Student: Which surface of the target does this nanobody cover? The target is an Hpt domain-containing protein from Nitrospirota.

Target sequence: MDKTMVLELPEALSRADGDQDFVLTLAELFLQESQKGAEAIRAALDRQDGAGLAAAAHKLKGSAMELCLPRLFESVKRLEELARRGELGEASSACADVEARLAEAHAALRDLIAGGFPS

Starting nanobody: DVQLVESGGGLVQPGGSLRLSCAASGFTSSIAAMGWFRQAPGKEREFIGAIRSLTGRTYYAVSEKGRFTISRDNSKNTLYLQMNSLRPEDTAVYYCAAPSRILVRVRRRDSYSYWGQGTLVTVSS

Predicted starting complex, target first:
Amino acid sequence: MDKTMVLELPEALSRADGDQDFVLTLAELFLQESQKGAEAIRAALDRQDGAGLAAAAHKLKGSAMELCLPRLFESVKRLEELARRGELGEASSACADVEARLAEAHAALRDLIAGGFPS
Amino acid sequence: DVQLVESGGGLVQPGGSLRLSCAASGFTSSIAAMGWFRQAPGKEREFIGAIRSLTGRTYYAVSEKGRFTISRDNSKNTLYLQMNSLRPEDTAVYYCAAPSRILVRVRRRDSYSYWGQGTLVTVSS
Repeated sequence: MDKTMVLELPEALSRADGDQDFVLTLAELFLQESQKGAEAIRAALDRQDGAGLAAAAHKLKGSAMELCLPRLFESVKRLEELARRGELGEASSACADVEARLAEAHAALRDLIAGGFPS
Repeated sequence: DVQLVESGGGLVQPGGSLRLSCAASGFTSSIAAMGWFRQAPGKEREFIGAIRSLTGRTYYAVSEKGRFTISRDNSKNTLYLQMNSLRPEDTAVYYCAAPSRILVRVRRRDSYSYWGQGTLVTVSS
């Protein structure tokens, strides 16, 4: 997997005004909070709550955009759109895709935290 | 109802010092960053400096390094600008600003969604 497609690190660093420590702090915050977001998505889908699913997806979408995670962003955006249209039959596979993209985002962010910024 | 209110402006002699305050209220979540801008007559609003709440790190316009210091009272959502060695060209309306997002380029005016009304600083003999 090309990790630059998972985390757009040059853009994140540019938005941080070159502050690597700020990017790492956001990465750590995301690791702590995004799993709860995924659980809220799964729970809303399990109870067939379209409005709750859209709201939970919207929140995770914002976090993905904030940390420049384009693959996660697009997967959550698709789930949010399905939820808003009431297409909950298709939402199960979209939710699984979100969970997969979140797992790869977590791996990339853990690697960044442990190994630091590439040169 | 989100509000940013600047205070502390006034008339000051060249070489003098002044401390501006910006009180923030009405935010439903933590304010991610706060910045200071100024606008002299006939000029564009320009960046002075900012602080990011999460790290406490400060960022300054290159031209203002050394004379101005930004600090924040963590308990009150209040931003300060300490200005020393003031010159007539520092005469401007000073604005406090805050973004609506966390990861934004704090030096850019278009990163900021909330603005105060401004406080006038006049540096003259």

Tutor: It covers a mostly helical patch, where the target's hydrophobic Phe22 and Leu26 lie among charged residues, including Arg15, Glu66 and a loop bearing Asp17 and Asp19. The binder reaches it with CDR2 and CDR3. Numbering runs sequentially along each chain, not by an antibody scheme. Every structure and outcome here is computed, not measured.

Student: With the start as the incumbent, our best design so far, how do Y59F and R101S fare?

Tutor: They come out far behind in the prediction. In CDR2, Phe59 lacks the hydroxyl that hydrogen-bonds to target Asp19. In CDR3, Ser101 removes a positive charge near target Arg15. The lost bond is a plausible cost, but the variant cannot be placed reliably, and neither change is tested alone.

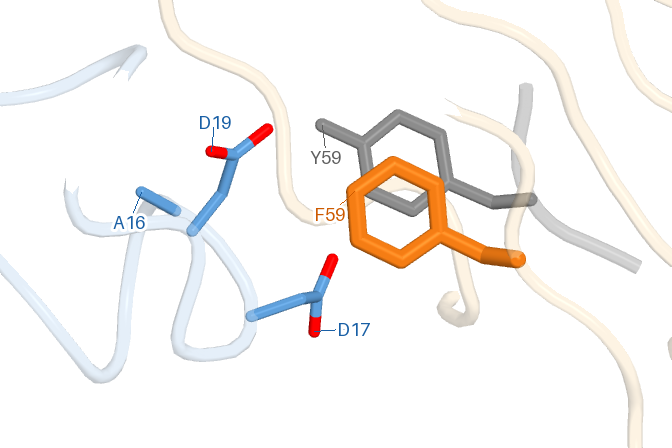
Y59F beside target Ala16, Asp17 and Asp19, with the old side chain gray, the new one orange and target residues blue. In every panel, a dashed line is a polar contact in that particular model; the discussion ignores those that don't recur across predictions.

Student: What about R52A with V106H?

Tutor: That is expected to be a much weaker binder. The binder's Arg52 pairs with target Asp17, hydrogen-bonds to the Arg15 backbone and rests against Ala16 and Phe22. Alanine can do little of this. His106 might also disturb a CDR3 backbone bond to target Asp17, though the new arrangement is uncertain.

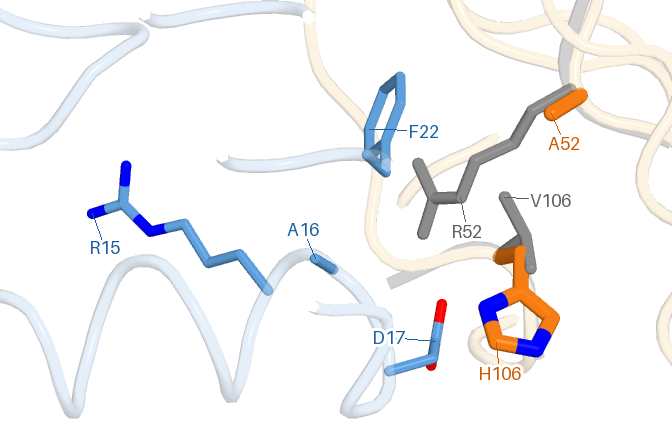
R52A and V106H, overlaid on the incumbent's pose, near target Arg15, Asp17 and Phe22.

Student: And R57N with V104Y?

Tutor: The predicted effect is strongly negative. Neutral asparagine cannot replace the salt bridges from binder Arg57 to target Asp19 and Asp21. Binder Val104 only grazes the target, and tyrosine may be too bulky there. Without a dependable model, both explanations are tentative.

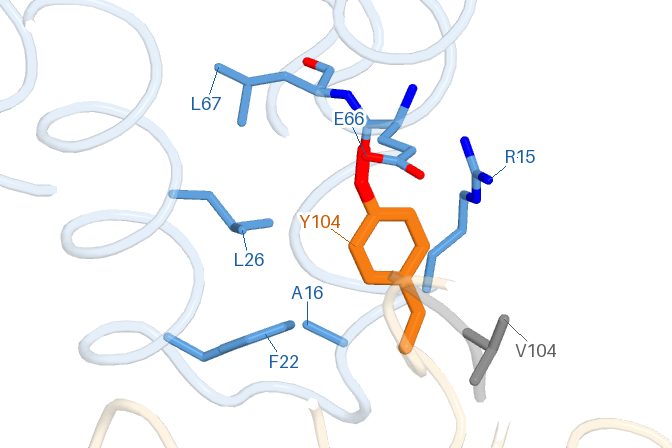
V104Y with target Arg15, Phe22, Leu26 and Glu66.

Student: How does the trial of L54K and L103I go?

Tutor: It comes out behind in the prediction, with no clear docking. Both binder leucines lie against target Phe22 and Leu26. Lysine brings charge to that oily patch, while isoleucine branches closer to the backbone and may fit it less well.

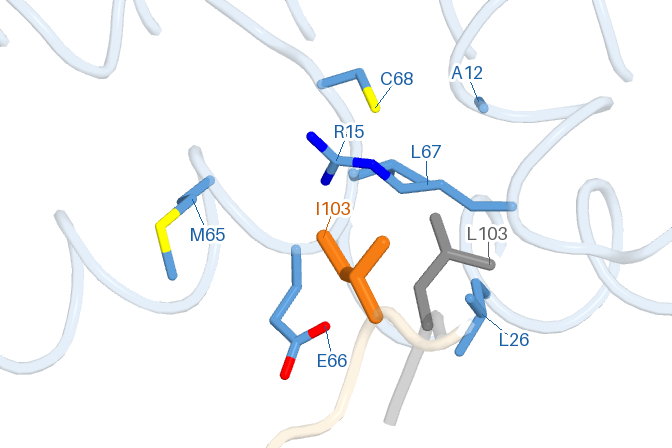
L103I, overlaid on the incumbent's pose, among target Ala12, Arg15, Leu26 and Glu66.

Student: What happens with R52K and R57H?

Tutor: A much weaker binder is expected, and its placement is unresolved. Lysine keeps the charge of binder Arg52 but lacks its flat, hydrogen-bonding guanidinium group. Histidine is shorter and mostly neutral, so probably a poor partner for target Asp19 and Asp21.

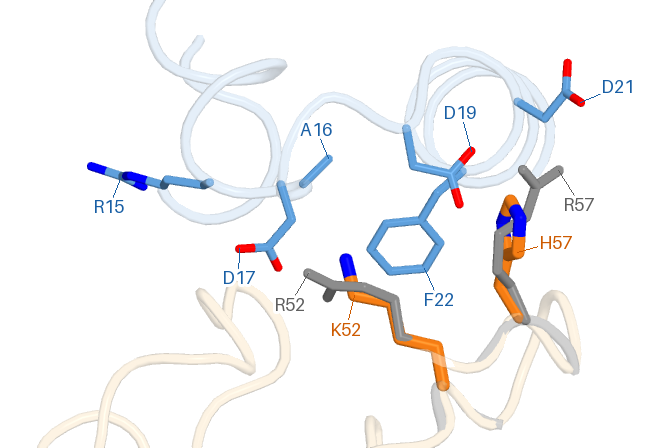
R52K and R57H, overlaid on the incumbent's pose, near target Asp17, Asp19, Asp21 and Phe22.

Student: And Y59R together with R101A?

Tutor: This pair falls far behind in the prediction, without a trustworthy structure. Arginine might seem suited to target Asp19, but need not reproduce the geometry of tyrosine's hydrogen bond. Both trials replacing binder Tyr59 also shrink residue 101, so either loss could matter.

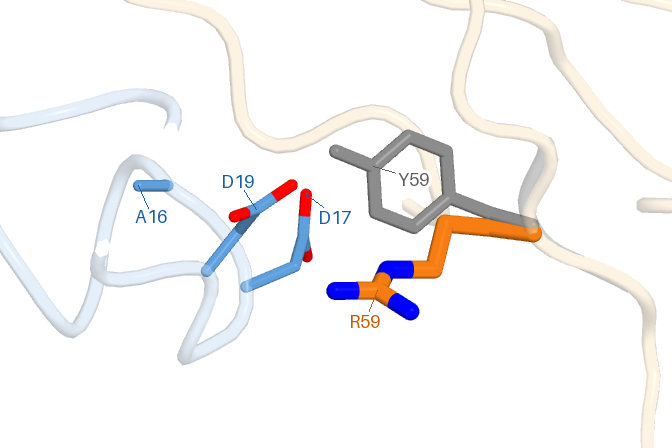
Y59R, overlaid on the incumbent's pose, beside target Ala16, Asp17 and Asp19.

Student: What do R101F and I102R do?

Tutor: They come out ahead in the prediction and make the new incumbent. In CDR3, Arg101 sits near the like charge of target Arg15, whereas Phe101 lies against target Met65 and Glu66. Binder Arg102 keeps isoleucine's contact with target Leu26 and backbone bond to Glu66, adding salt bridges to Glu33 and Glu66. Its long stem and charged tip seem to suit a hydrophobic patch with an acidic rim, though the credit cannot be divided.

Elsewhere, binder Arg107 gains a salt bridge to target Asp17, while the binder's Leu103 and Val106 lose their backbone bonds and Arg57 loses its bridge to target Asp21.

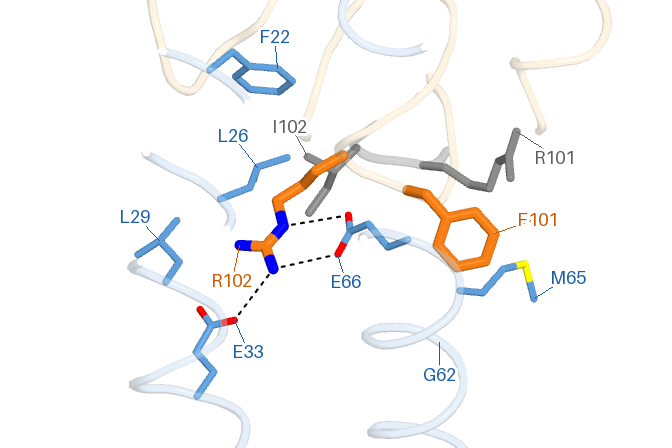
R101F and I102R with target Leu26, Glu33, Met65 and Glu66.

Student: From there, what about F101R and R102F?

Tutor: The predicted effect is sharply negative, and no reliable complex emerges. The swap preserves overall charge, yet Phe102 cannot form salt bridges with target Glu33 and Glu66, and Arg101 may again face target Arg15. Where the charge sits appears to matter.

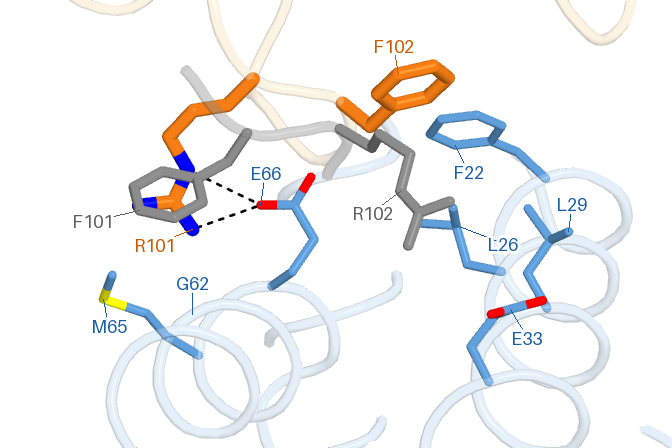
F101R and R102F with target Leu26, Glu33, Met65 and Glu66.

Student: How about F101Q with V104I?

Tutor: This variant is expected to be a far weaker binder. Glutamine gives up the ring lying on target Met65 and Glu66, while isoleucine enlarges a side chain that just brushes target Arg15. The ring is the likelier loss, but the new contacts are unknown.

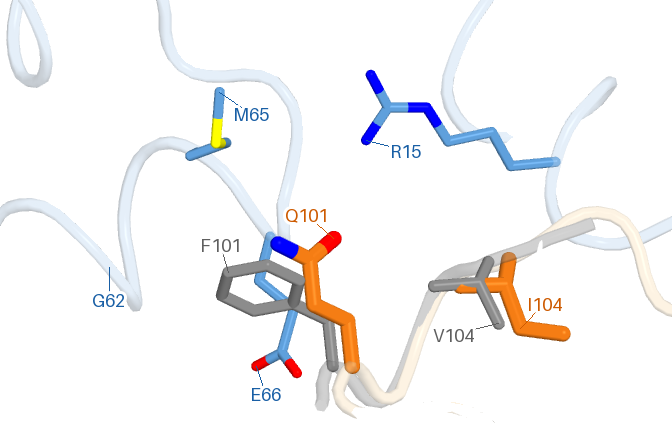
F101Q and V104I near target Arg15, Gly62, Met65 and Glu66.

Student: What does R108E do alone?

Tutor: Its predicted effect is positive, so it joins the incumbent. Neither residue at this CDR3 position keeps steady contact with the target, and binder Arg52 loses its salt bridge to target Asp17, so the contacts do not explain the gain. Glutamate might ease repulsion within an arginine-rich loop.

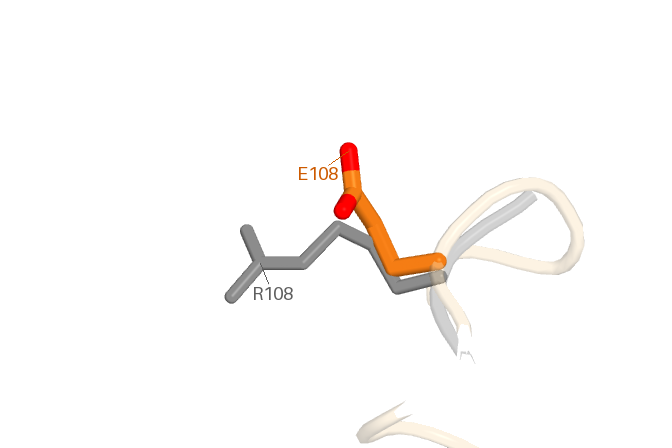
R108E, with no target residue close enough to draw.

Student: And L103N with V104I?

Tutor: That is expected to be a weaker binder. Binder Asn103 hydrogen-bonds to the backbones of target Ala12, Ala16 and Glu66, but gives up some of leucine's packing, including on Leu26 and Leu67. Binder Ile104, like valine, merely skims target Arg15. Either change could be responsible.

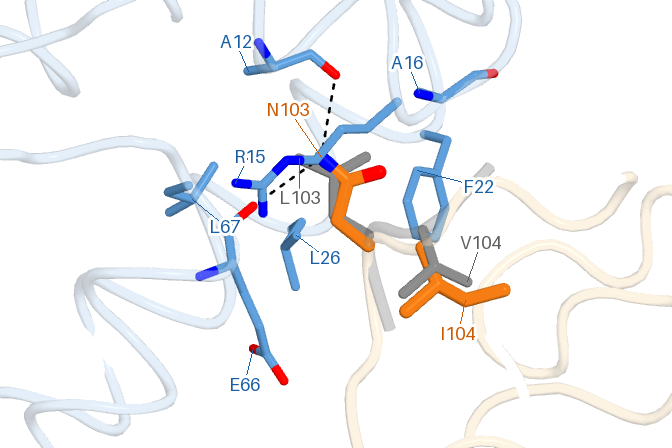
L103N and V104I among target Ala12, Arg15, Ala16 and Glu66.

Student: What about S100V with L103N?

Tutor: This pair comes out ahead in the prediction, and both changes are carried forward. Binder Asn103 again trades packing for hydrogen bonds to the target backbone. Residue 100 of CDR3 has no lasting target contact as serine or valine, though valine might shape the loop. Since the preceding trial shares L103N, the difference lies in adding S100V, omitting V104I, or both.

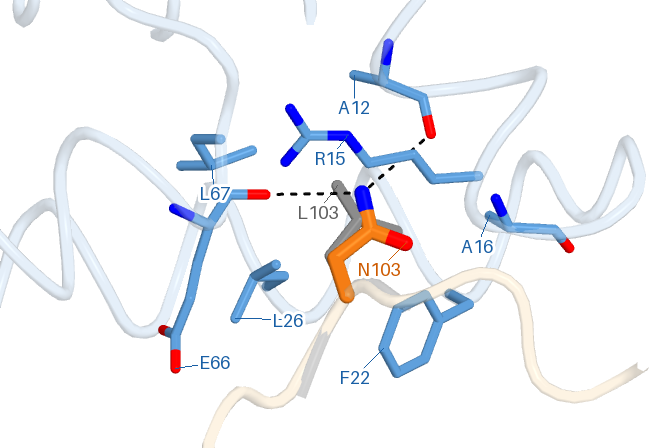
L103N among target Ala12, Ala16, Phe22 and Glu66.

Student: How do R52V and R102K compare with that incumbent?

Tutor: They trail far behind in the prediction, with the binder's position uncertain. Valine cannot supply the hydrogen bond from binder Arg52 to the target's Arg15 backbone, and lysine may not span target Glu33 and Glu66 as arginine does.

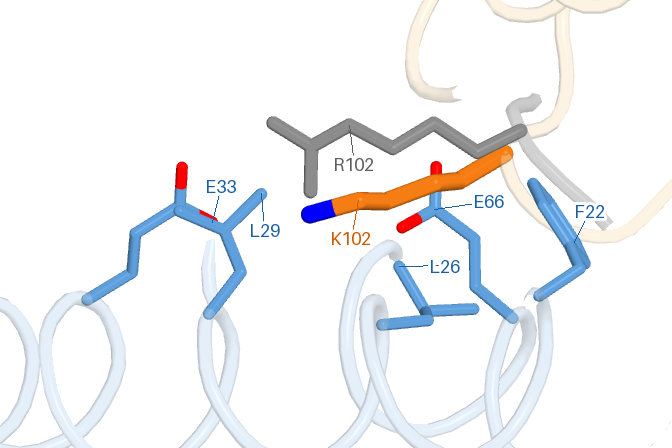
R102K, overlaid on the incumbent's pose, near target Leu26, Glu33 and Glu66.

Student: What of F101H and R105T?

Tutor: The predicted effect is large and negative. Binder His101 still meets target Met65 and Glu66, but loses the incumbent's contact with Gly62. Binder Thr105 hardly reaches target Arg15, and lacks arginine's salt bridge to Glu11 and hydrogen bond to Ser14. Those polar losses look costly, though histidine may contribute.

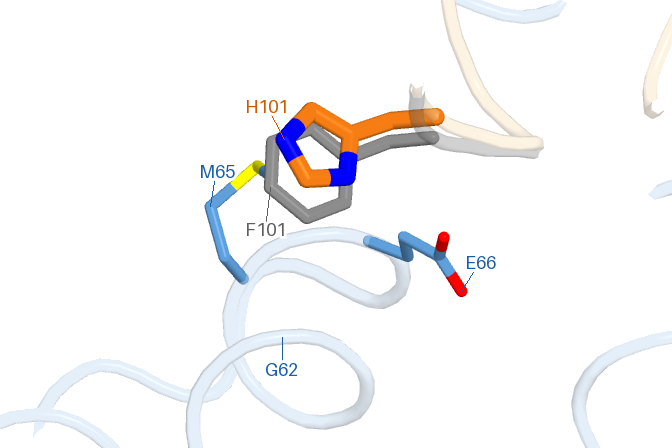
F101H beside target Gly62, Met65 and Glu66.

Student: And F101N with R102K?

Tutor: Expect a much weaker binder. Binder Asn101 retains target Glu66 but loses Gly62 and Met65. Binder Lys102 lies against target Leu26, Leu29 and Glu66 and keeps the backbone bond, yet the salt bridges disappear. A positive charge alone does not guarantee them.

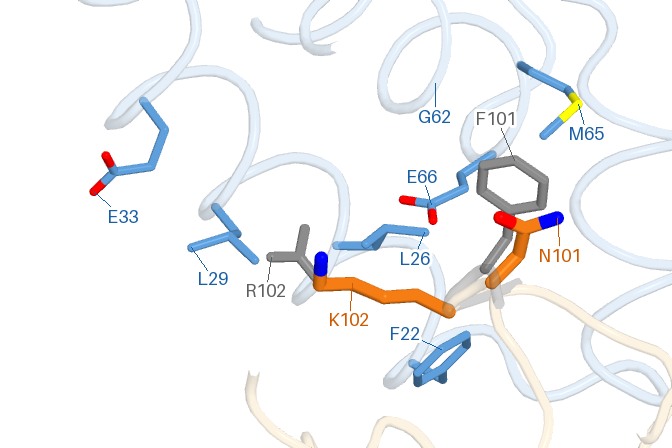
F101N and R102K with target Leu26, Leu29, Glu33, Met65 and Glu66.

Student: What does S53W do?

Tutor: It comes out about level in the prediction, so the incumbent stays. Neither serine nor tryptophan at this CDR2 position engages the target steadily. Neighbouring Leu54 gains contact with target Leu29, without evident benefit.

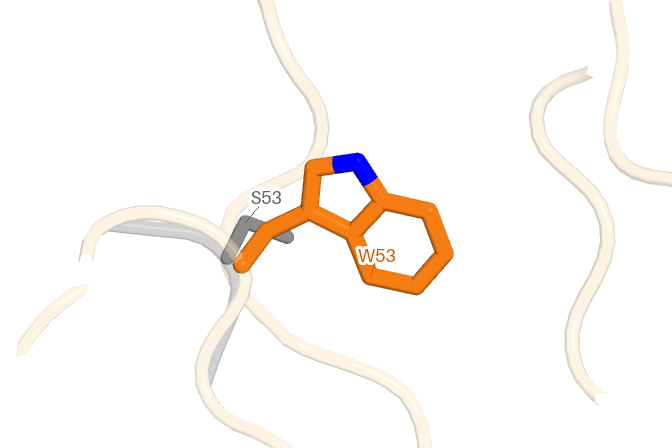
S53W, with no target residue near enough to show.

Student: And R52L with V104E?

Tutor: The predicted effect is heavily negative, leaving no convincing placement. Leucine might still touch target Phe22, but cannot make arginine's hydrogen bond to the Arg15 backbone. Binder Glu104 could attract target Arg15 or repel Asp17, so its share is unclear.

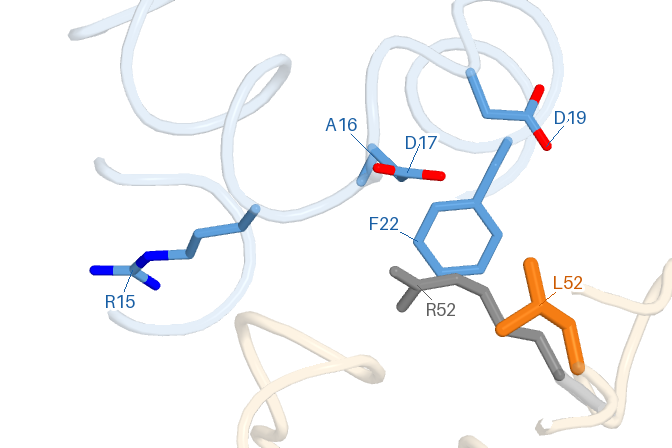
R52L, overlaid on the incumbent's pose, near target Arg15, Asp17 and Phe22.

Student: Which design is best overall?

Tutor: The incumbent carrying S100V, R101F, I102R, L103N and R108E, which is expected to be a much stronger binder than the start.

Final sequence: DVQLVESGGGLVQPGGSLRLSCAASGFTSSIAAMGWFRQAPGKEREFIGAIRSLTGRTYYAVSEKGRFTISRDNSKNTLYLQMNSLRPEDTAVYYCAAPVFRNVRVRERDSYSYWGQGTLVTVSS

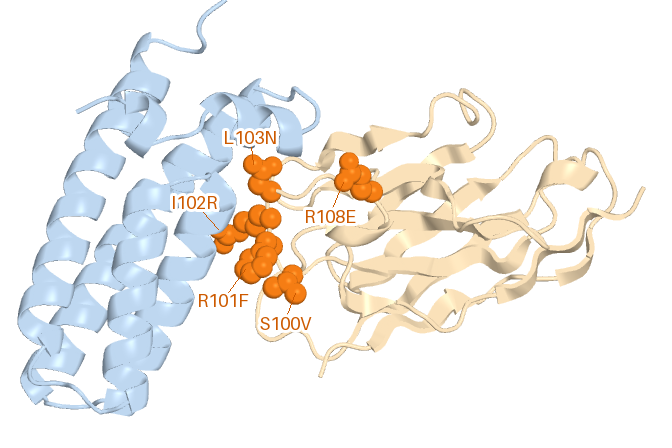
The final complex, with the target pale blue, the binder pale orange and side chains that differ from the start as orange spheres.

Student: So what does this target want from a binder?

Tutor: In CDR2, the predictions favor Arg52 bonding to the target's Arg15 backbone, hydrophobic Leu54 against target Phe22 and Leu26, and Arg57 and Tyr59 as partners for target Asp19.

In CDR3, they favor a phenylalanine ring at 101 over target Gly62, Met65 and Glu66, plus arginines facing acids: 102 toward target Glu33 and Glu66, 105 toward Glu11, and 107 toward Asp17. Binder position 103 can use leucine for packing or, alongside Val100, asparagine for bonds to the target backbone. Away from the contacts, glutamate is preferred to arginine at 108.

The predictions discourage shortening the contacting arginines, even to lysine, making 101 polar, or putting charge against the hydrophobic patch. No variant at binder position 104 comes out ahead either. Most of these preferences come from paired changes, so they are firmer for the combinations than for any single residue.